The surface this binder covers is rich in aromatic side chains, with an exposed strand edge running beside a patch of helices and loops. It belongs to a DUF5395 family protein from Rhodospirillales, and the 77-residue minibinder meets it mainly with two helices and a strand. All structures and binding effects described here are computed predictions, not measurements.

Target sequence: MKSDIDMIISHDGEKWIARNDSIAVEGRSFPELDANLVESLRESGRYDGSRLTVFMGFDITTIPSWIHQYAPHYFNRYVHVDV

Starting binder: EIIYEIIQINSDKGSKKFLKKEIRKLRRALRKAKKEGAPKDSIIILRDFLEEVEKALRIIKNGQKPDYEYEFVYFDQ

Computed backbone of the complex, before any changes:
């Protein structure tokens, strides 16, 4: 899968944060995070009329060590957006 | 060693079967973590993973396509 925008996703204990050099968005759930991403991209004016794929990948060093003991996996996300 | 798998989520039979299996795995993981007193942030992350996959399954069962796809990354044992 190819992406147009790459972001790092993390969780600070209260909310998800997706960021790169250009933008940062937050959400207390993935649906909220994704809605705020779309709004941020639309407000930027850089991508008007574009269909984009945004990759949100974890930095594995930011995932709490306890999750490794219980979860079978984590997942990186490809979010498809119409700006 | 990390092994990953890209899952395109659509209404076909393979995607539904895979997501149902992953939901079962995530539910088991969440129950075990709560039983063993895992840290709060780990519980939140597991819950949100589960809710995301459950939502994806609901969307494709309704004949729709989610606006996202997953790259599953499995932890080294």
């Amino acid at each position: 899968m190819k992406s147009d925008i790459d972001m790092i996703i993390s969780h600070d204990g209260e909310k998800w944060i997706a960021r790169n050099d250009s933008i940062a968005v937050e959400g207390r759930s993935f649906p909220e995070l994704d809605a705020n991403l779309v709004e941020s991209l639309r407000e930027s004016g850089r991508y008007d009329g574009s269909r984009l794929t945004v990759f949100m990948g974890f930095d594995i060093t930011t995932i709490p060590s306890w999750i490794h003991q219980y979860a079978p996996h984590y997942f990186n996300r490809y979010v498809h957006v119409d700006v | 060693e990390i092994i990953y798998e890209i899952i395109q989520i659509n209404s076909d039979k393979g995607s539904k079967k895979f997501l149902k299996k992953e939901i079962r795995k995530l539910r088991r993981a969440l129950r075990k973590a709560k039983k063993e007193g895992a840290p709060k942030d780990s519980i939140i992350i597991l819950r949100d993973f589960l809710e995301e996959v459950e939502k994806a399954l609901r969307i494709i069962k309704n004949g729709q396509k989610p606006d996202y796809e997953y790259e599953f990354v499995y932890f080294d044992q």

Each mutant is made from, and compared with, the working design, meaning the best binder so far.

## Mutant 1: I44R

Binder I44, in the second helix, only grazes target H11 and G13. Could you tell me whether I44R improves affinity?

Result: No, predicted affinity is steady, and I44 stays. The arginine hydrogen-bonds to the backbone of target G13, but a bond at the fringe of the site may be worth little more than one to water.

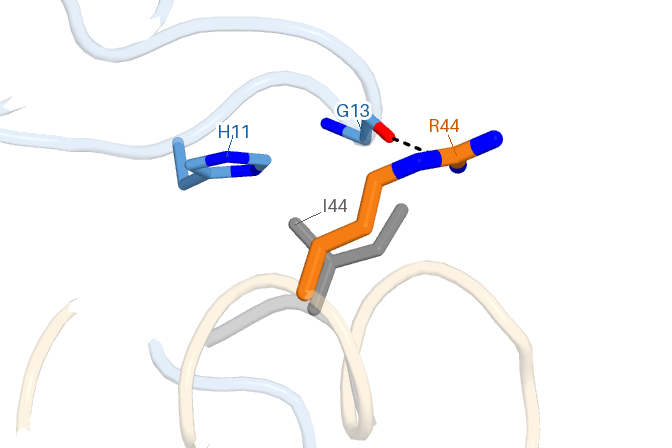
I44R near target H11 and G13, with the old side chain gray, the new one orange and target residues blue. In every panel, a dashed line is a polar contact in that particular model; the text counts only contacts that most of the models share.

## Mutant 2: D48I

Binder D48, in the second helix, hydrogen-bonds to target W16 and rests against W16 and F30. Would you expect D48I to loosen the binder's hold?

Result: Yes, the predicted hold loosens greatly, and D48 stays. The mutant cannot be placed reliably on the target, so its contacts are unknown. Isoleucine's side chain cannot accept a hydrogen bond from tryptophan, which may explain the loss.

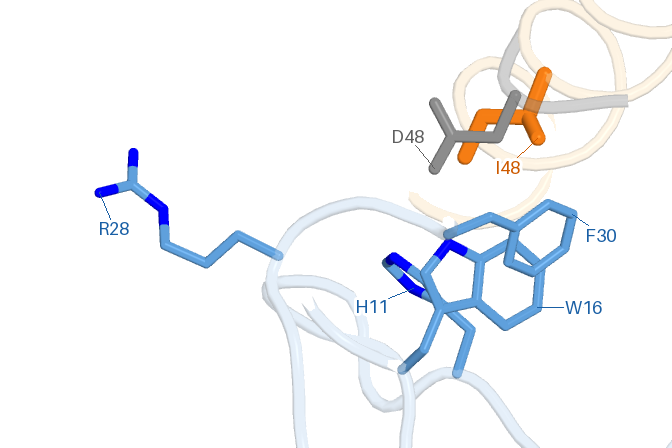
D48I with target H11, W16, R28 and F30.

## Mutant 3: K32Y

Binder K32, in the first helix, lies against target Y70. Would K32Y make the binder better?

Result: Probably not; predicted binding looks unchanged, so K32 remains. The tyrosine only brushes target Y70, and binder E36 loses its hydrogen bond and packing there, while binder L26 reaches target P72. These shifts may be minor or may cancel.

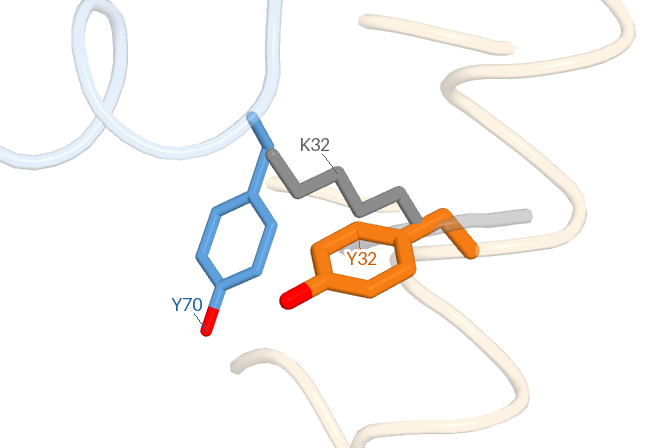
K32Y beside target Y70.

## Mutant 4: F72L

Binder F72, in the second strand, sits against target H73 and F75. Assume F72L is introduced. Is binding predicted to drop?

Result: No, it is predicted to rise greatly, and F72L joins the working design. Leucine keeps the same partners. Binder L26 replaces V53 against target F75, binder K25 hydrogen-bonds to target H73, and binder Q8 meets target M1. The smaller hydrophobic side chain probably lets the first helix settle closer to the target.

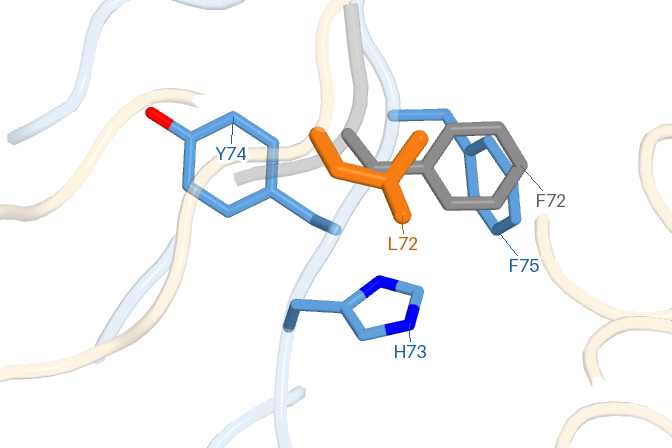
F72L with target H73, Y74 and F75.

## Mutant 5: L26N

Binder L26, in the first helix, now touches target F75. Were the binder to carry L26N, how would it fare?

Result: It is predicted to bind worse than the working design, so L26 stays. Asparagine still touches target F75, and binder V53 returns to that ring, but a polar amide is probably a poorer partner for phenylalanine than leucine is.

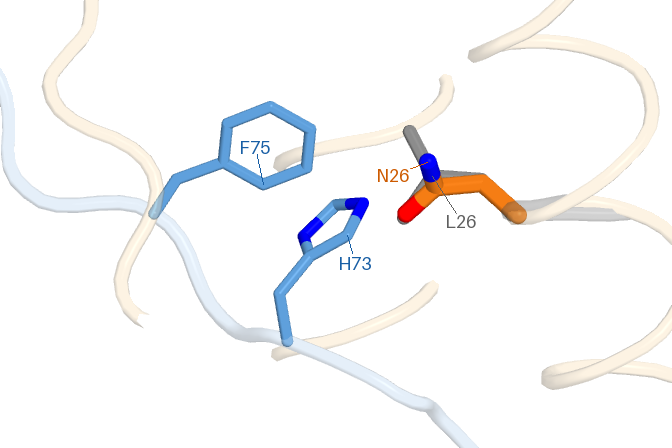
L26N near target H73 and F75.

## Mutant 6: E69N

Binder E69, in the second strand, touches target M1, pairs its backbone with target Y78 and hydrogen-bonds to target H80. Can you say whether E69N improves affinity?

Result: Yes, predicted affinity improves, and the working design now carries E69N/F72L. Asparagine makes the same contacts, so they do not explain the gain. A shorter, uncharged side chain may be cheaper to hold in place and withdraw from water.

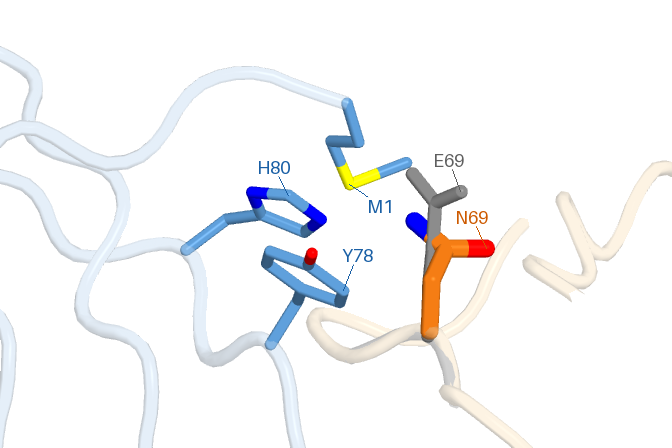
E69N with target M1, Y78 and H80.

## Mutant 7: E22L

Binder E22, in the first helix, hydrogen-bonds to target H73 and leans on target F75. Would you expect E22L to loosen the hold?

Result: Yes, the modelled hold loosens sharply, and E22 is retained. Leucine still meets target F75, but target H73 loses its bonds to both this position and binder K25. Binder E36 regains its bond to target Y70, apparently too little to make up for leaving the histidine without those polar partners.

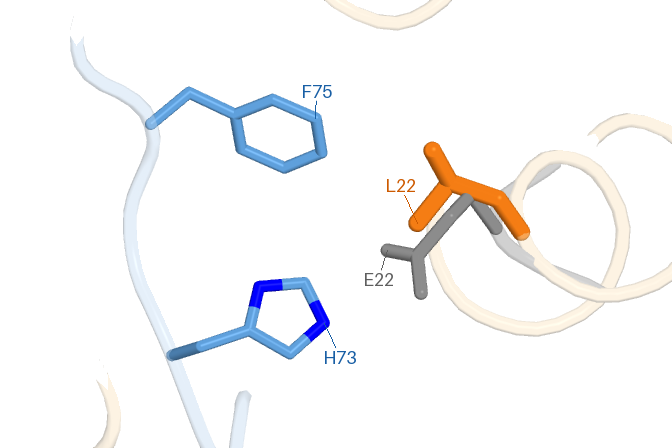
E22L beside target H73 and F75.

## Mutant 8: N69H

Binder N69 touches target M1, pairs with the backbone of target Y78 and hydrogen-bonds to target H80. Would N69H make the binder better?

Result: Probably not; predicted binding looks far worse, and N69 stays. Histidine keeps those interactions and adds packing against target Y78 and H80, so the contacts alone do not explain the drop. Its ring may be too bulky to sit comfortably beside the paired strands.

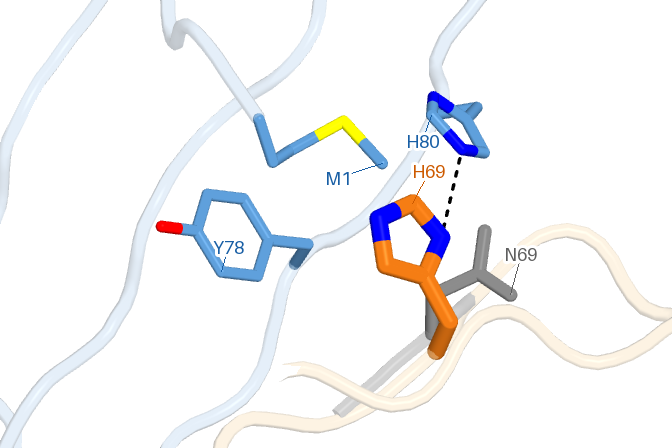
N69H with target M1, Y78 and H80.

## Mutant 9: D67R

Binder D67, in the loop before the second strand, forms a backbone hydrogen bond with target H80. With D67R in place, is binding predicted to drop?

Result: No, it is predicted to stay level, and the change is not adopted. Arginine keeps the same bond. Reversing the charge probably matters little because the contact runs through the main chain.

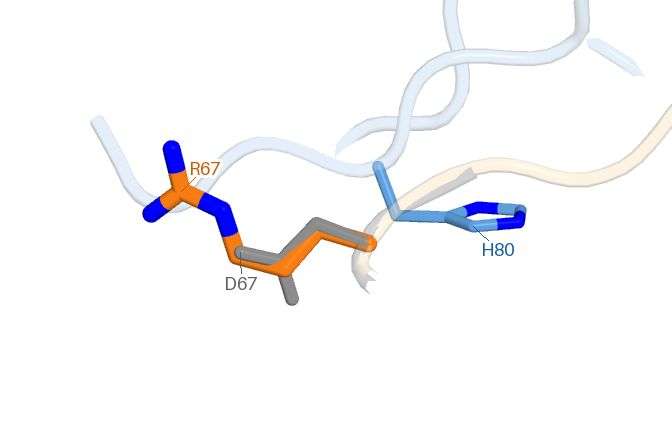
D67R beside target H80.

## Mutant 10: V73T

Binder V73, in the second strand, pairs its backbone with target Y74 and rests against that residue. How would a binder carrying V73T fare?

Result: It is expected to bind worse, so V73 stays. Threonine keeps these contacts and adds a hydrogen bond to target N76, but the bonds from binder K25 to target H73 and from binder K32 to the backbone of target Q69 disappear. The new bond may not repay those losses and the cost of a hydroxyl in a nonpolar contact.

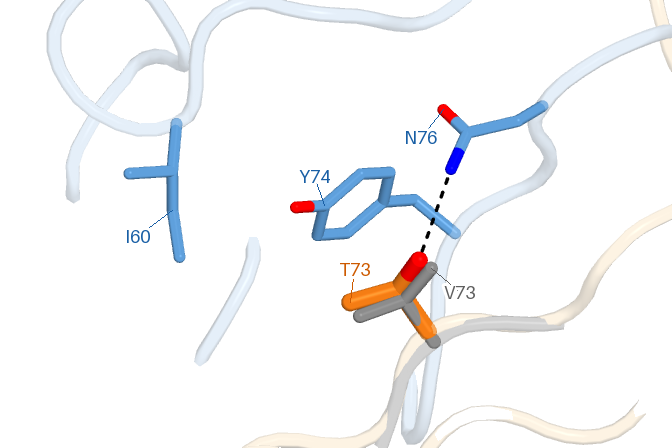
V73T with target I60, Y74 and N76.

## Mutant 11: F75M

Binder F75, in the terminal loop, lies against target I60, P64 and H68. Could you tell me whether F75M improves affinity?

Result: No, computed affinity is steady, and the phenylalanine remains. Methionine keeps target I60 and H68 and trades P64 for Y74, suggesting that this patch accepts a flexible hydrophobic chain as readily as a ring.

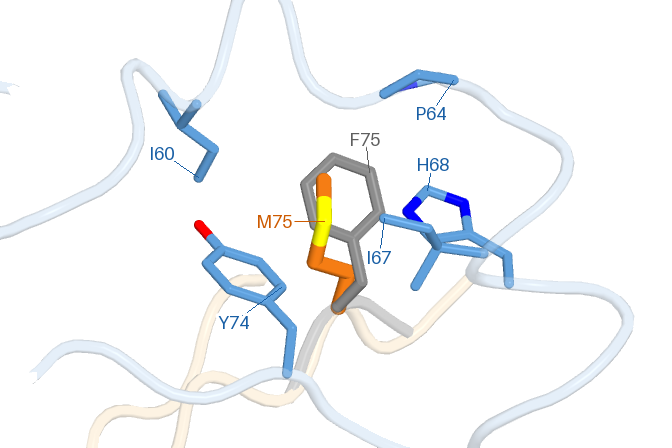
F75M among target I60, P64, I67, H68 and Y74.

## Mutant 12: Y70F

Binder Y70, in the second strand, sits against target F75 and R77. Would you expect Y70F to loosen the hold?

Result: Yes, the predicted hold is much looser, and the tyrosine stays. Phenylalanine keeps target F75 but loses R77. Binder E36 gains a bond to target Y70, and binder F75 gains packing and a backbone bond with target P72, without rescuing the mutant. Only a hydroxyl is removed, so it probably helps seat the ring beside the charged arginine.

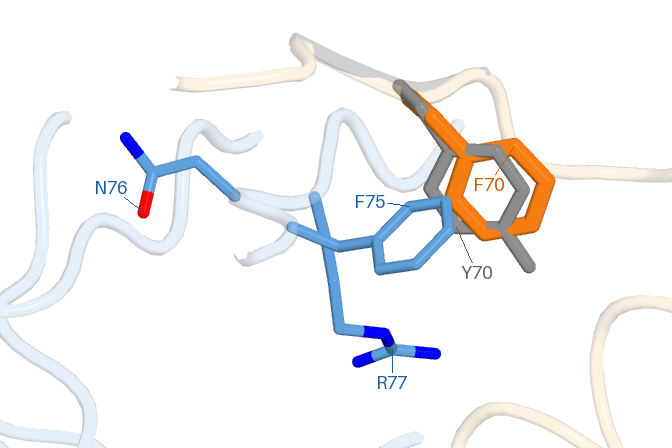
Y70F with target F75, N76 and R77.

## Mutant 13: D76G

Binder D76, in the terminal loop, has no lasting contact with the target. Would D76G make the binder better?

Result: Probably not; modelled binding looks unchanged, and D76 remains. Glycine finds no stable partner either, so the lost charge and added flexibility probably have little to act on.

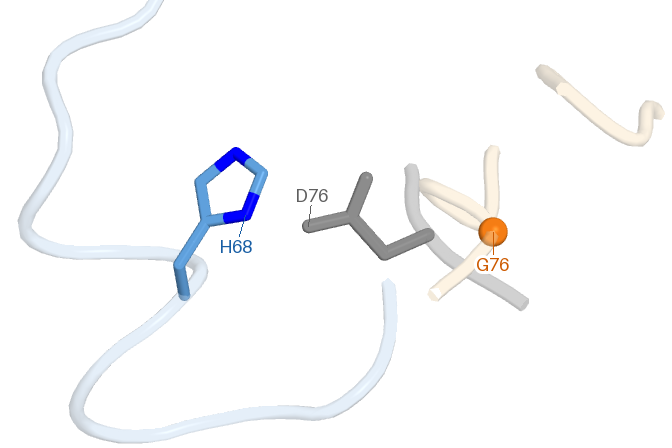
D76G shown with target H68.

## Mutant 14: E71D

Binder E71, in the second strand, touches target F55 and hydrogen-bonds to target N76 in addition to pairing with its backbone. Assume E71D is introduced. Is binding predicted to drop?

Result: Yes, it is predicted to drop, and E71 stays. Aspartate keeps the bonds and lies against target N76 and Y78, while binder I6 also meets that tyrosine. Contact with target F55 is lost, however, suggesting that glutamate's extra methylene supplies useful reach.

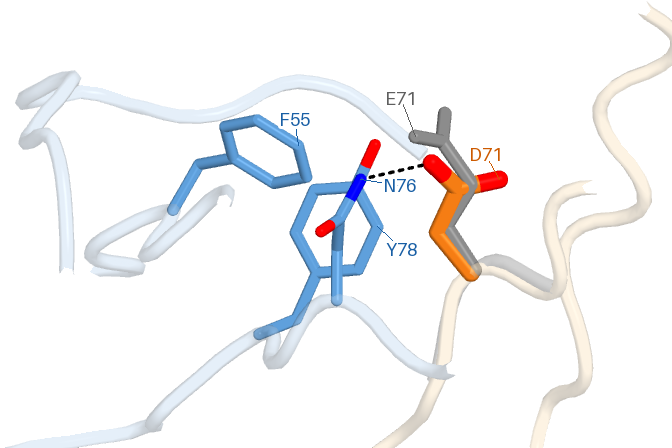
E71D with target F55, N76 and Y78.

## Mutant 15: N69V

Binder N69 lies against target M1, with a backbone bond to target Y78 and a hydrogen bond to target H80. Were the binder to carry N69V, how would it fare?

Result: Its predicted binding is worse, so N69 is kept. Valine preserves the contact with target M1 and the pairing with Y78, and now rests against Y78, but loses the H80 bond. Binder D67 also loses its backbone bond to target H80, and binder K25 its bond to target H73. Taken with glutamate and histidine, this suggests a preference for a compact, neutral side chain that can hydrogen-bond.

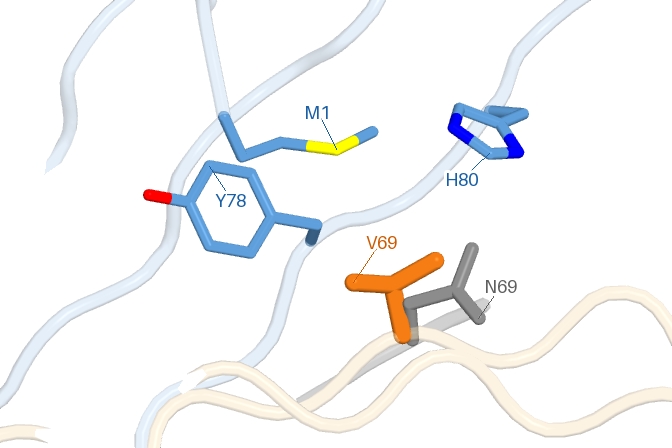
N69V with target M1, Y78 and H80.

## Mutant 16: I45V

Binder I45, in the second helix, nestles among target H11, W16, F58 and W66. Can you say whether I45V improves affinity?

Result: No, predicted affinity drops, and I45 stays. Valine reaches only target W16. With one carbon fewer, it probably leaves this aromatic pocket underfilled.

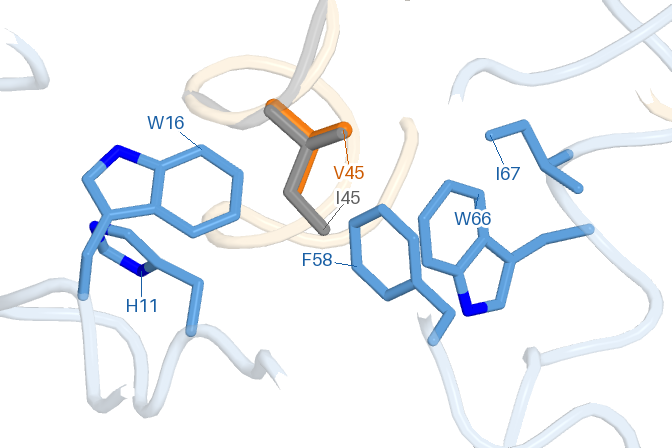
I45V among target H11, W16, F58, W66 and I67.

## Mutant 17: F49Y

Binder F49, in the second helix, contacts target F30, F58, F75 and R77. Would you expect F49Y to loosen the hold?

Result: Yes, the computed hold loosens, and F49 is retained. Tyrosine keeps those neighbours and hydrogen-bonds to the backbone of target F75, while the salt bridge from binder K40 to target E14 is lost. Burying a hydroxyl among phenylalanines may cost more than its bond returns.

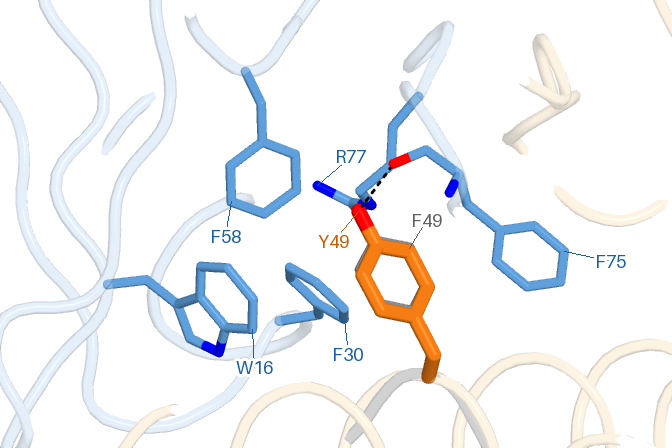
F49Y among target W16, F30, F58, F75 and R77.

## Mutant 18: E52I

Binder E52, in the second helix, touches target F30 and forms a salt bridge with target R77, close to the like charge of target D34. Would E52I make the binder better?

Result: Probably not; predicted binding looks far worse, and E52 stays. Isoleucine lies against target F30 and F75 but cannot form the salt bridge. In the binder's first helix, E22, K25 and K32 also lose contacts, though others appear elsewhere. Pairing with target R77 seems to outweigh any repulsion from D34.

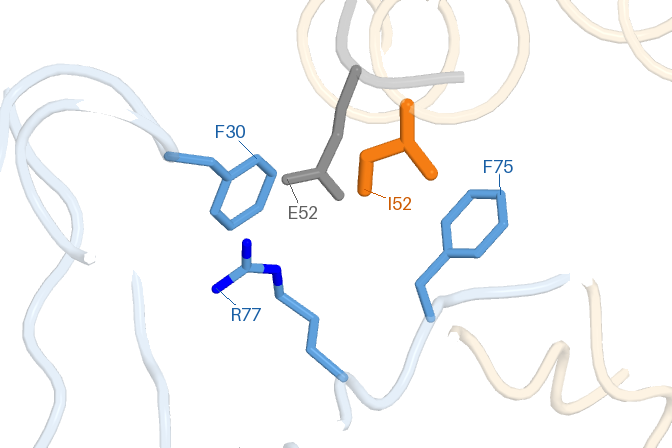
E52I with target F30, F75 and R77.

## Mutant 19: E71I

Binder E71 reaches target F55 and holds target N76 through backbone pairing and a further hydrogen bond. With E71I in place, is binding predicted to drop?

Result: Yes, it is predicted to drop steeply, and E71 stays. Isoleucine keeps the backbone pairing and meets target Y78, but loses F55 and the further bond to N76. Binder E22, K25 and K32 lose contacts too. Aspartate keeps that bond and suffers less, suggesting that polarity and reach both matter.

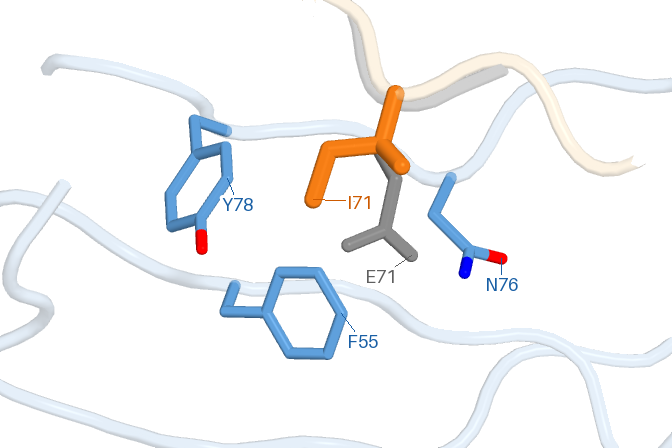
E71I with target F55, N76 and Y78.

## What the target wants

The best design carries E69N/F72L and is predicted to bind far better than the start, with a confidently modelled interface.

Final binder: EIIYEIIQINSDKGSKKFLKKEIRKLRRALRKAKKEGAPKDSIIILRDFLEEVEKALRIIKNGQKPDYNYELVYFDQ

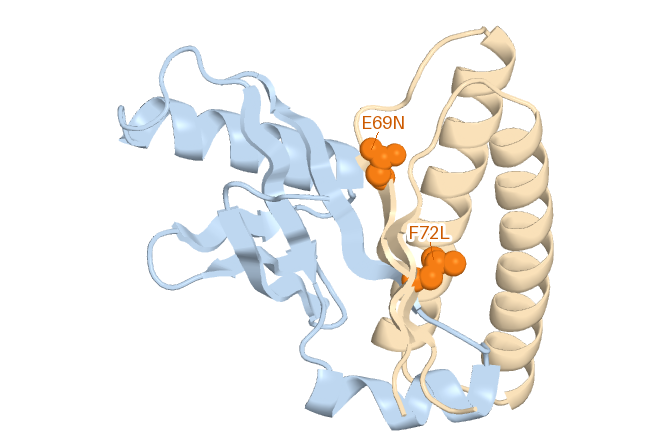
The final complex, with the target pale blue, the binder pale orange and the side chains that differ from the start as orange spheres.

The predictions favor a binder strand paired with the backbone of target Y74, N76 and Y78. Along it they prefer a compact amide at binder position 69 for target H80, tyrosine at 70 beside target R77, and glutamate at 71 to reach target F55 and N76. Leucine is favored over phenylalanine at 72, against target H73 and F75, and valine over threonine at 73, against target Y74.

On the helices, they favor binder L26, I45 and F49 as hydrophobic partners for the target's aromatic rings, along with acidic side chains at binder 22, 48 and 52 for target H73, W16 and R77, respectively. Binder positions 32, 44, 67, 75 and 76 each tolerate the one change tried, without predicted gain.

The predictions argue against replacing the polar anchors with hydrophobic residues, shortening binder I45 or E71, putting histidine at 69, or adding polar groups at 26, 49 or 73. On this surface, an extra modelled contact does not by itself mean better predicted binding.